# Side-chain replacements in a minibinder against FliS

The target was the flagellar secretion chaperone FliS from Erwiniaceae.

Target sequence: MYSNDHLDGYDYLSADLERQVATATPHQLVLIMFSGLMDELVRAKSHIHAKRYEQKAHSINRCIDLLNALSSALNVEQGGELARSLASLYDYAVRCLYEASHQLSVDKITEVESLLTEIEAGWREMAV

Starting binder: MSEERRKLVEEIVEKYGLDKERVTKGLSEFTDEEFQQFKKNYERVEKKPDSPRRMILLMVLAQGLLAYAELKENKGEFARAL

The two are predicted to dock like this:
Amino acid sequence: MYSNDHLDGYDYLSADLERQVATATPHQLVLIMFSGLMDELVRAKSHIHAKRYEQKAHSINRCIDLLNALSSALNVEQGGELARSLASLYDYAVRCLYEASHQLSVDKITEVESLLTEIEAGWREMAV
Amino acid sequence: MSEERRKLVEEIVEKYGLDKERVTKGLSEFTDEEFQQFKKNYERVEKKPDSPRRMILLMVLAQGLLAYAELKENKGEFARAL
């Protein structure tokens, strides 16, 4: 017994992502997380344009989950000024996404993209 | 931990006020290749003139250092939102 759904839709993209994560260094994991984050921001903008508001909320929630994961690893209580500054940038991005979701604002999402692109570029410059 | 790594811990903690225990853990858990690459990146960023870009790069270095163990040990949890 064979099934095209199992071959085509059996989480091929998810399985490829699982392999990428399994072999990722910590630095590579952060880059994978930024890639997912950027993809979901693009999707959220598309959903706003198409008035698909439930899907927009889902995409924005995924972005917020990724940002919170990045921020939580910093442990800002004991991280000093630099760690607190980066956590504040992530927290600002999260607040902007809540506002963008409430206001249906593509411009706010674009602002978040611009900020995160600068941070991501920094991570790529530090590539091992 | 090597004397080279210990000296870098002391410098980073003093200069940037980062948590000594976490900086020590991060630098001690790096492989030799990771440590040499981090040191090279740190020294390059230190030489840059003050700018908003330099601050972003320092923050990225700090996150990579402070979060290393958590990212390494809990990869599945961080990838869950992907």

All structures and binding outcomes described here were predicted by computer rather than measured.

## The target's acidic patch and the binder's C-terminal end

The first mutant made the replacement R53→Y in the starting binder, which served as the initial working design. R53, on binder helix 4, formed a salt bridge with target E125 and hydrogen-bonded to the target's E118 backbone. Predicted affinity was far lower than the working design's. The mutant could not be placed reliably, though loss of the charge pair was a plausible cause.

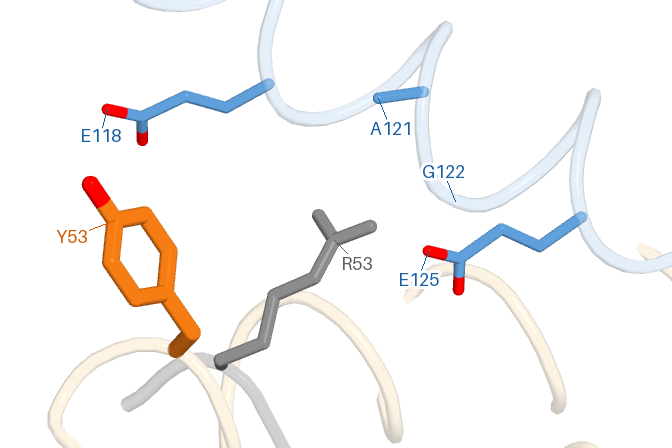
R53→Y beside target E118 and E125, with the old side chain gray, the new one orange and target residues blue. These views use one predicted model apiece and draw its polar contacts as dashes; some don't hold up in repeat predictions, and the text doesn't count them.

L66→H/L82→V altered binder L66, which grazed target A73, G79 and A83, and the binder's terminal L82, which rested against target L17, I32 and L66. The pair was predicted to be strongly affinity-reducing. H66 hydrogen-bonded to the target's L74 backbone while binder R22 lost its bond there. V82 touched target L17, I32 and M33 and made a backbone hydrogen bond to target R62. Neither replacement could be blamed alone.

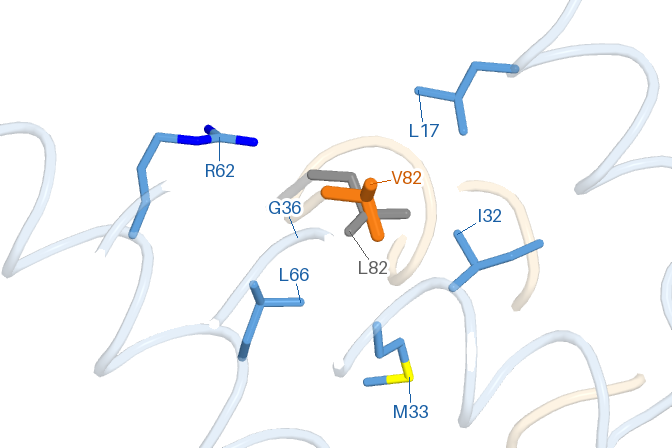
Binder L82→V among target L17, I32, M33, R62 and L66.

R53→E reversed the charge of the binder residue paired with target E125. With this replacement, affinity was expected to fall steeply. E53 sat close to that target glutamate, suggesting that repulsion had replaced attraction, and binder R22 and K75 each lost a hydrogen bond to the target backbone.

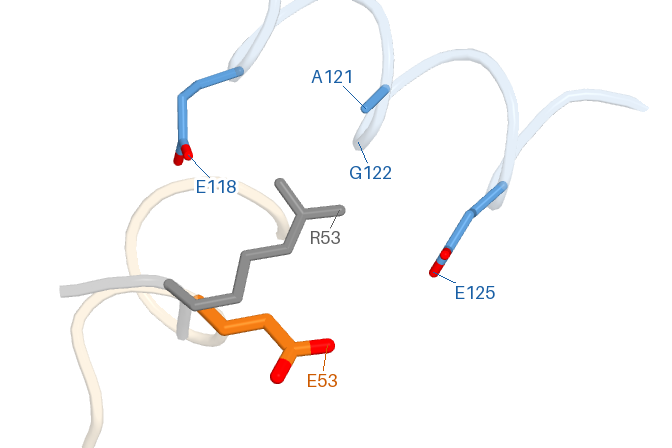
R53→E near target E118 and E125.

R53→F/E70→Q exchanged the same salt-bridging arginine for an aromatic ring and neutralized binder E70, which only brushed target A73. The mutant was predicted to bind far less tightly than the working design. No dependable complex emerged. The missing positive charge would fit the other R53 results, but the two effects were not separated.

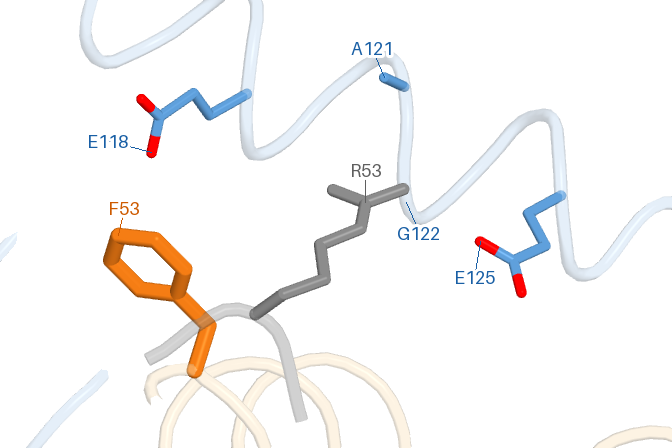
R53→F overlaid on the working design's pose, near target E118 and E125.

## Around target A73 to Q78 and the target's C-terminal helix

D19→T changed a binder loop residue that lay against target Q78. Afterward, the binder was modelled as holding the target far more loosely than the working design did. Its position was uncertain, and one contact did little to explain so large a loss.

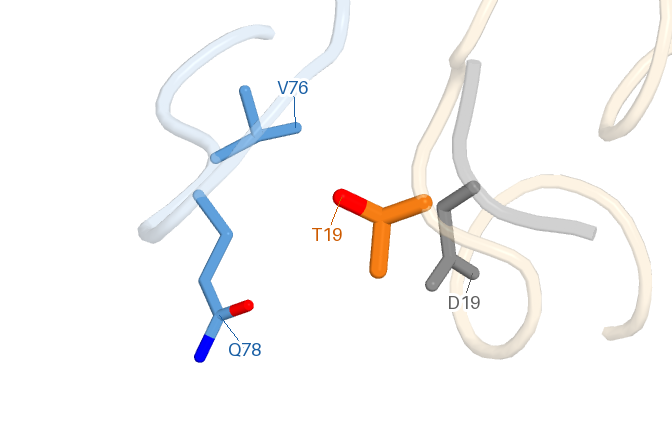
D19→T beside target V76 and Q78.

A67→S added a hydroxyl to a binder helix 4 residue that touched target A73. Predicted affinity was far higher, and this mutant became the working design. Serine kept the contact and added a hydrogen bond to the target's A73 backbone. It probably suited the spot because it could reach a backbone polar group while needing little more room than alanine.

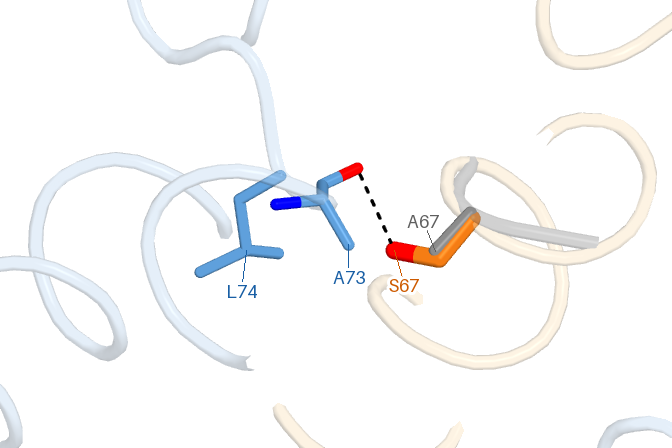
A67→S beside target A73 and L74.

L61→K put a charge where the binder's leucine had leaned on target M126. The prediction classed it as strongly affinity-reducing. No convincing binding arrangement was found; a likely reason was the cost of drawing a charged group out of water against a nonpolar methionine.

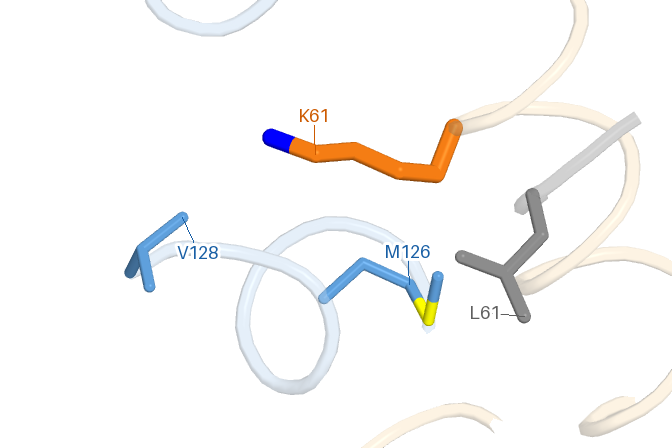
L61→K near target M126 and V128.

Q63→L replaced a binder glutamine that nestled among target L74, L86, Y90 and W123, hydrogen-bonding to the target's Y90 and L70 backbone. With leucine there, affinity was expected to drop sharply. The complex could not be modelled with confidence. Leucine's side chain cannot form either bond, which suggested that this largely hydrophobic pocket needed a polar partner.

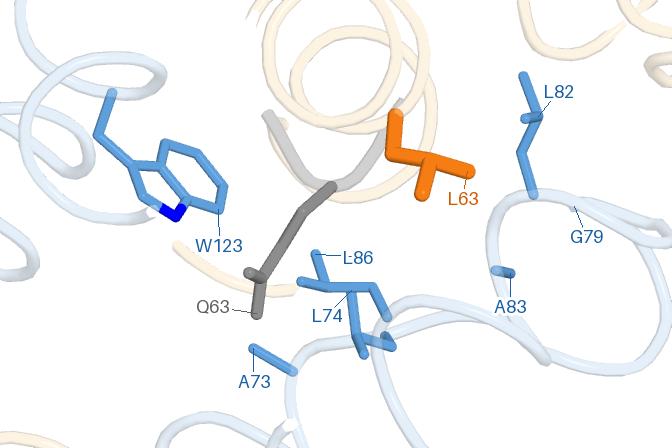
Q63→L among target L74, L86 and W123.

## The target's V21 to P26 stretch and the pocket by Y90

G76→Y added a large side chain late in binder helix 4, where glycine had made no lasting target contact. The mutant was predicted to bind more tightly and became the working design, retaining S67. Y76 lay against target V21, and binder I56 gained contact with target I119, although two contacts elsewhere were lost. The ring probably helped by covering the nonpolar valine; removing a flexible glycine may also have steadied the helix.

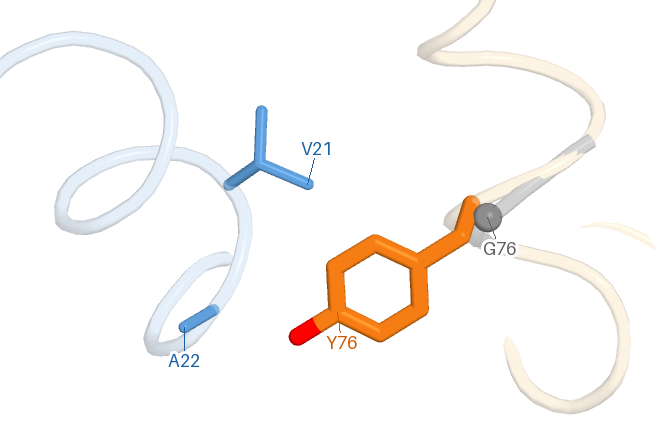
G76→Y beside target V21 and A22.

Y68→K removed the binder ring that rested on target P26. After this replacement, the modelled hold on the target was looser than the working design's. Lysine scarcely reached the proline. Aromatic faces stack well on proline rings, and a flexible charged chain was presumably a poor substitute.

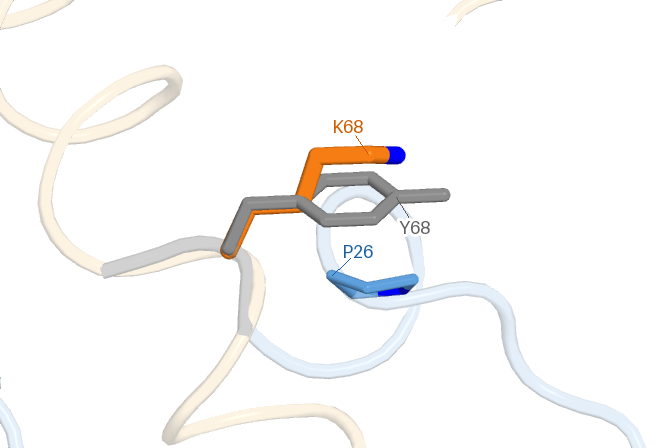
Y68→K beside target P26.

Q63→M revisited the binder glutamine bonded to target Y90 and the target's L70 backbone. Predicted affinity was far below that of the working design. Methionine fitted among target L74, A83, L86 and W123 but made neither hydrogen bond. Together with the leucine result, this implied that hydrophobic filling could not stand in for the amide.

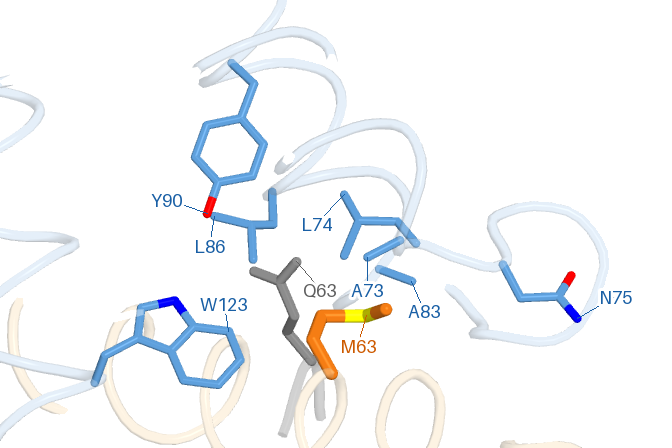
Q63→M among target L74, A83, L86, Y90 and W123.

V45→S/A79→V changed binder V45, which grazed target M126, and binder A79, which sat against target V21. The combination was computed to be strongly affinity-reducing. It yielded no trustworthy pose. Crowding by the branched valine was one possibility, but neither replacement was tested alone.

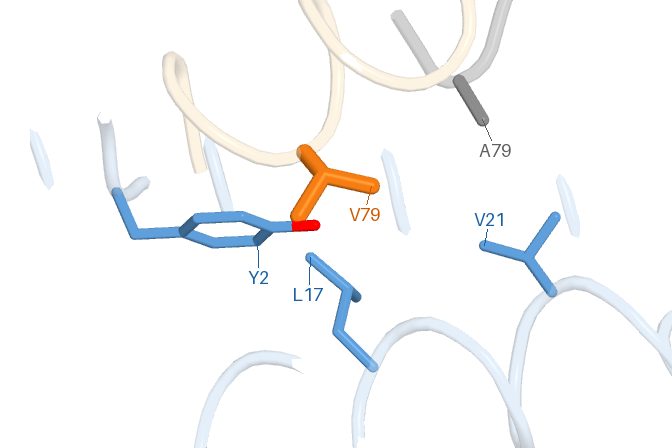
A79→V overlaid on the working design's pose, near target Y2, L17 and V21.

## Contacts at target M126, L82, A22 and M33

N41→A shortened a residue on binder helix 3 that both touched target M126 and hydrogen-bonded to its backbone. For a binder carrying it, affinity was expected to fall. Alanine kept the contact without the bond, and binder R44 lost its salt bridge to target E125. These polar losses probably accounted for the decline.

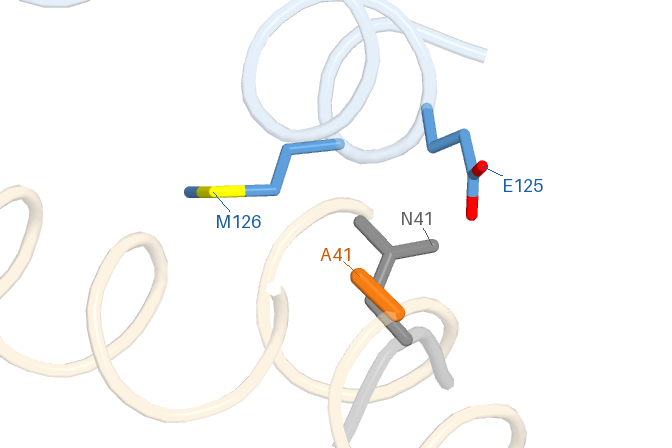
N41→A near target E125 and M126.

L58→F enlarged a binder side chain lying against target L82. The mutant was predicted to bind less tightly than the working design. Phenylalanine reached only that same leucine, while binder R44 and I56 lost packing against target E125 and I119, respectively. The ring may have shifted the fit, but gains elsewhere left the cause unclear.

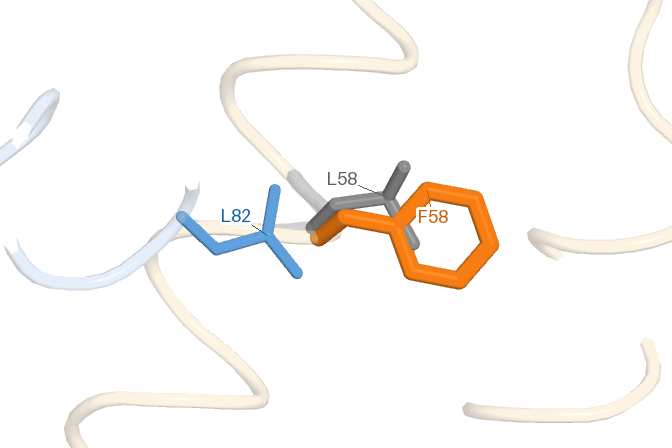
L58→F against target L82.

K75→T replaced a binder lysine that hydrogen-bonded to the backbone of target V21, A22 and A24 and lay along target V21 and L29. The resulting binder held the target far more loosely in the prediction. Threonine preserved the packing but lost all three bonds, probably lacking the reach and charged tip needed to engage several backbone carbonyls at once.

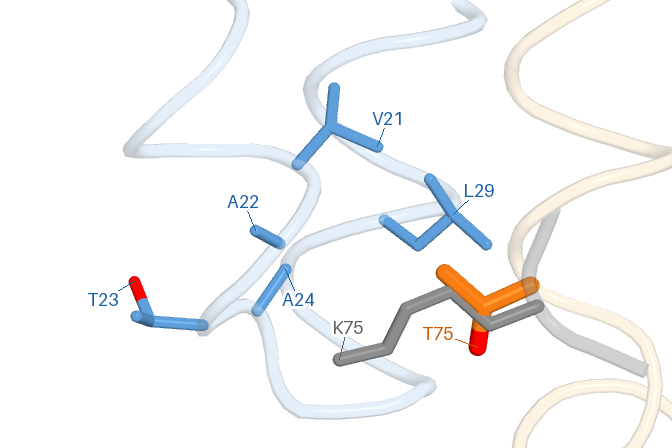
K75→T near target V21, A22, A24 and L29.

R53→G/F78→L removed the binder arginine paired with target E125 and the binder ring that spanned target M33, A69 and A73. Computed affinity was far lower than the working design's. G53 made no lasting contact, and L78 retained only target A69. Both losses could have contributed, and since every other R53 mutant had also fared badly, the cost of F78→L remained unknown.

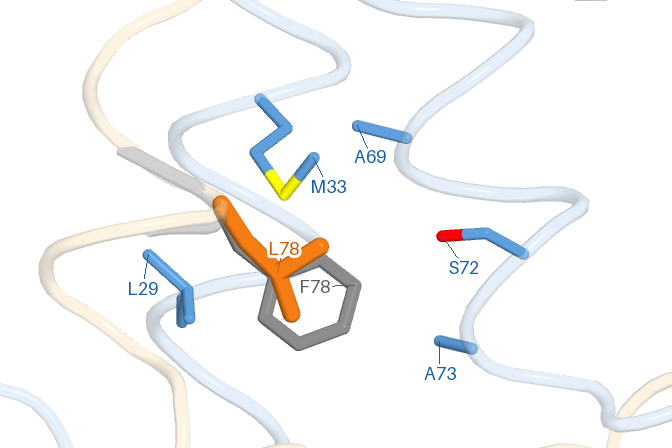
F78→L near target M33, A69 and A73.

## The surface around target W123 and the loop at G80

K48→E/G64→F changed two binder residues with marginal contacts, K48 to target E125 and G64 to target W123. The pair was predicted to be roughly affinity-neutral and was not carried forward. E48 had no consistent partner, whereas F64 met target P26, H27, W123 and M126, and binder L57 lost contact with target M126. The new packing may have been offset by that loss or by the charge reversal.

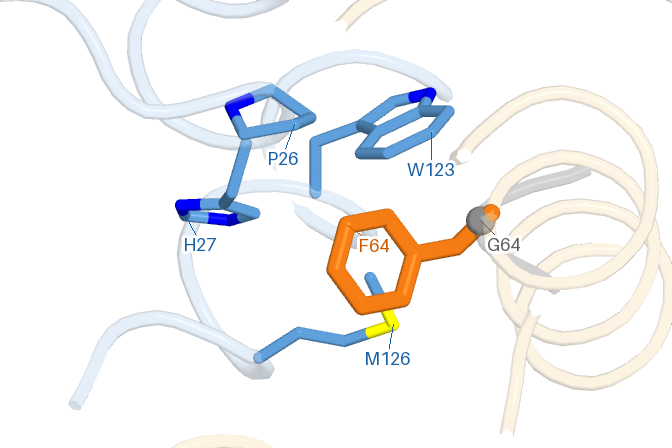
G64→F among target P26, H27, W123 and M126.

V60→A trimmed a binder side chain seated on target G122 and W123. With alanine in place, affinity was expected to decrease. A60 touched target W123 and M126 but no longer G122, and binder S67 lost its hydrogen bond to target A73. Valine probably filled the space over the target glycine better.

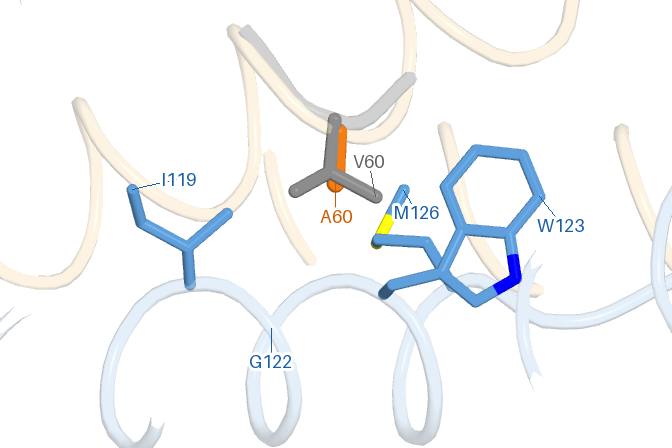
V60→A near target G122, W123 and M126.

L18→E/G64→L altered binder loop residue L18, which skimmed target G80 and L82, and binder G64, which hardly met target W123. After both replacements, the binder was modelled as holding the target more tightly, and it became the working design. E18 hydrogen-bonded to the backbone of target G80, E81, L82 and A83, while L64 settled against target H27, W123 and V128. Binder Y16 also gained a backbone-to-backbone bond with target E81, and binder D19 left target Q78.

The carboxylate plausibly capped the start of a target helix, where backbone NH groups lack partners, and leucine likely filled space that glycine had left open. Their separate contributions were unresolved.

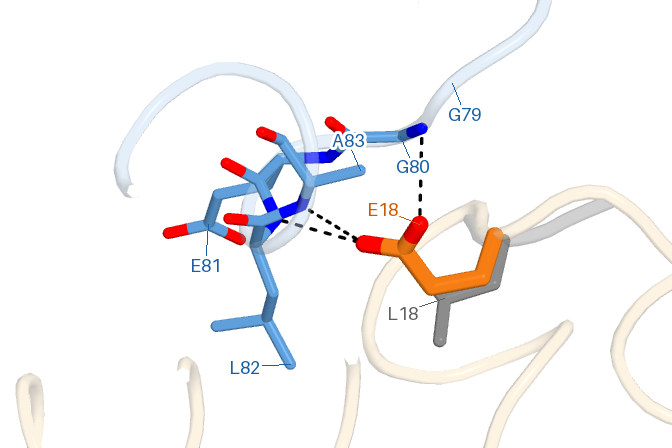
L18→E beside target G80, E81, L82 and A83.

## The whole interface

The best design overall carried L18→E/G64→L/A67→S/G76→Y. It was predicted to bind far more tightly than the starting binder, with a confidently modelled interface.

Final binder: MSEERRKLVEEIVEKYGEDKERVTKGLSEFTDEEFQQFKKNYERVEKKPDSPRRMILLMVLAQLLLSYAELKENKYEFARAL

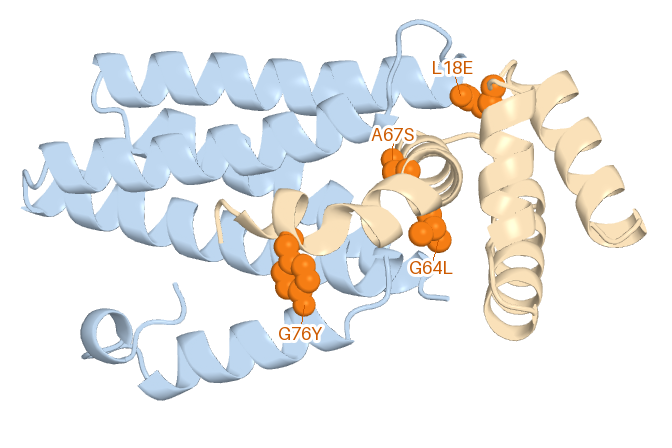
The final complex, with the target pale blue, the binder pale orange and side chains that differ from the start as orange spheres.

Against FliS, the predictions favored hydrophobic packing combined with well-placed polar groups, many directed at the target backbone. On the binder, these were a positive R53 for target E125, the Q63 amide for target L70 and Y90, and the long K75 for target V21, A22 and A24. A small hydroxyl at binder position 67 suited target A73, and the amide of binder N41 suited target M126.

For packing, the predictions favored aromatic rings at binder positions 68 and 76, over target P26 and V21, and aliphatic side chains at binder L58, V60 and L61. Binder E18 and L64 were favored as a pair. Binder F78, A79 and L82 also lined the interface but were varied only in double mutants.

The changes the predictions argued against were removing the charge at binder position 53, making 63 hydrophobic, shortening 41, 60 or 75, enlarging 58, and placing lysine at 61 or 68. Threonine at binder position 19 was also disfavored, for reasons the contacts did not reveal.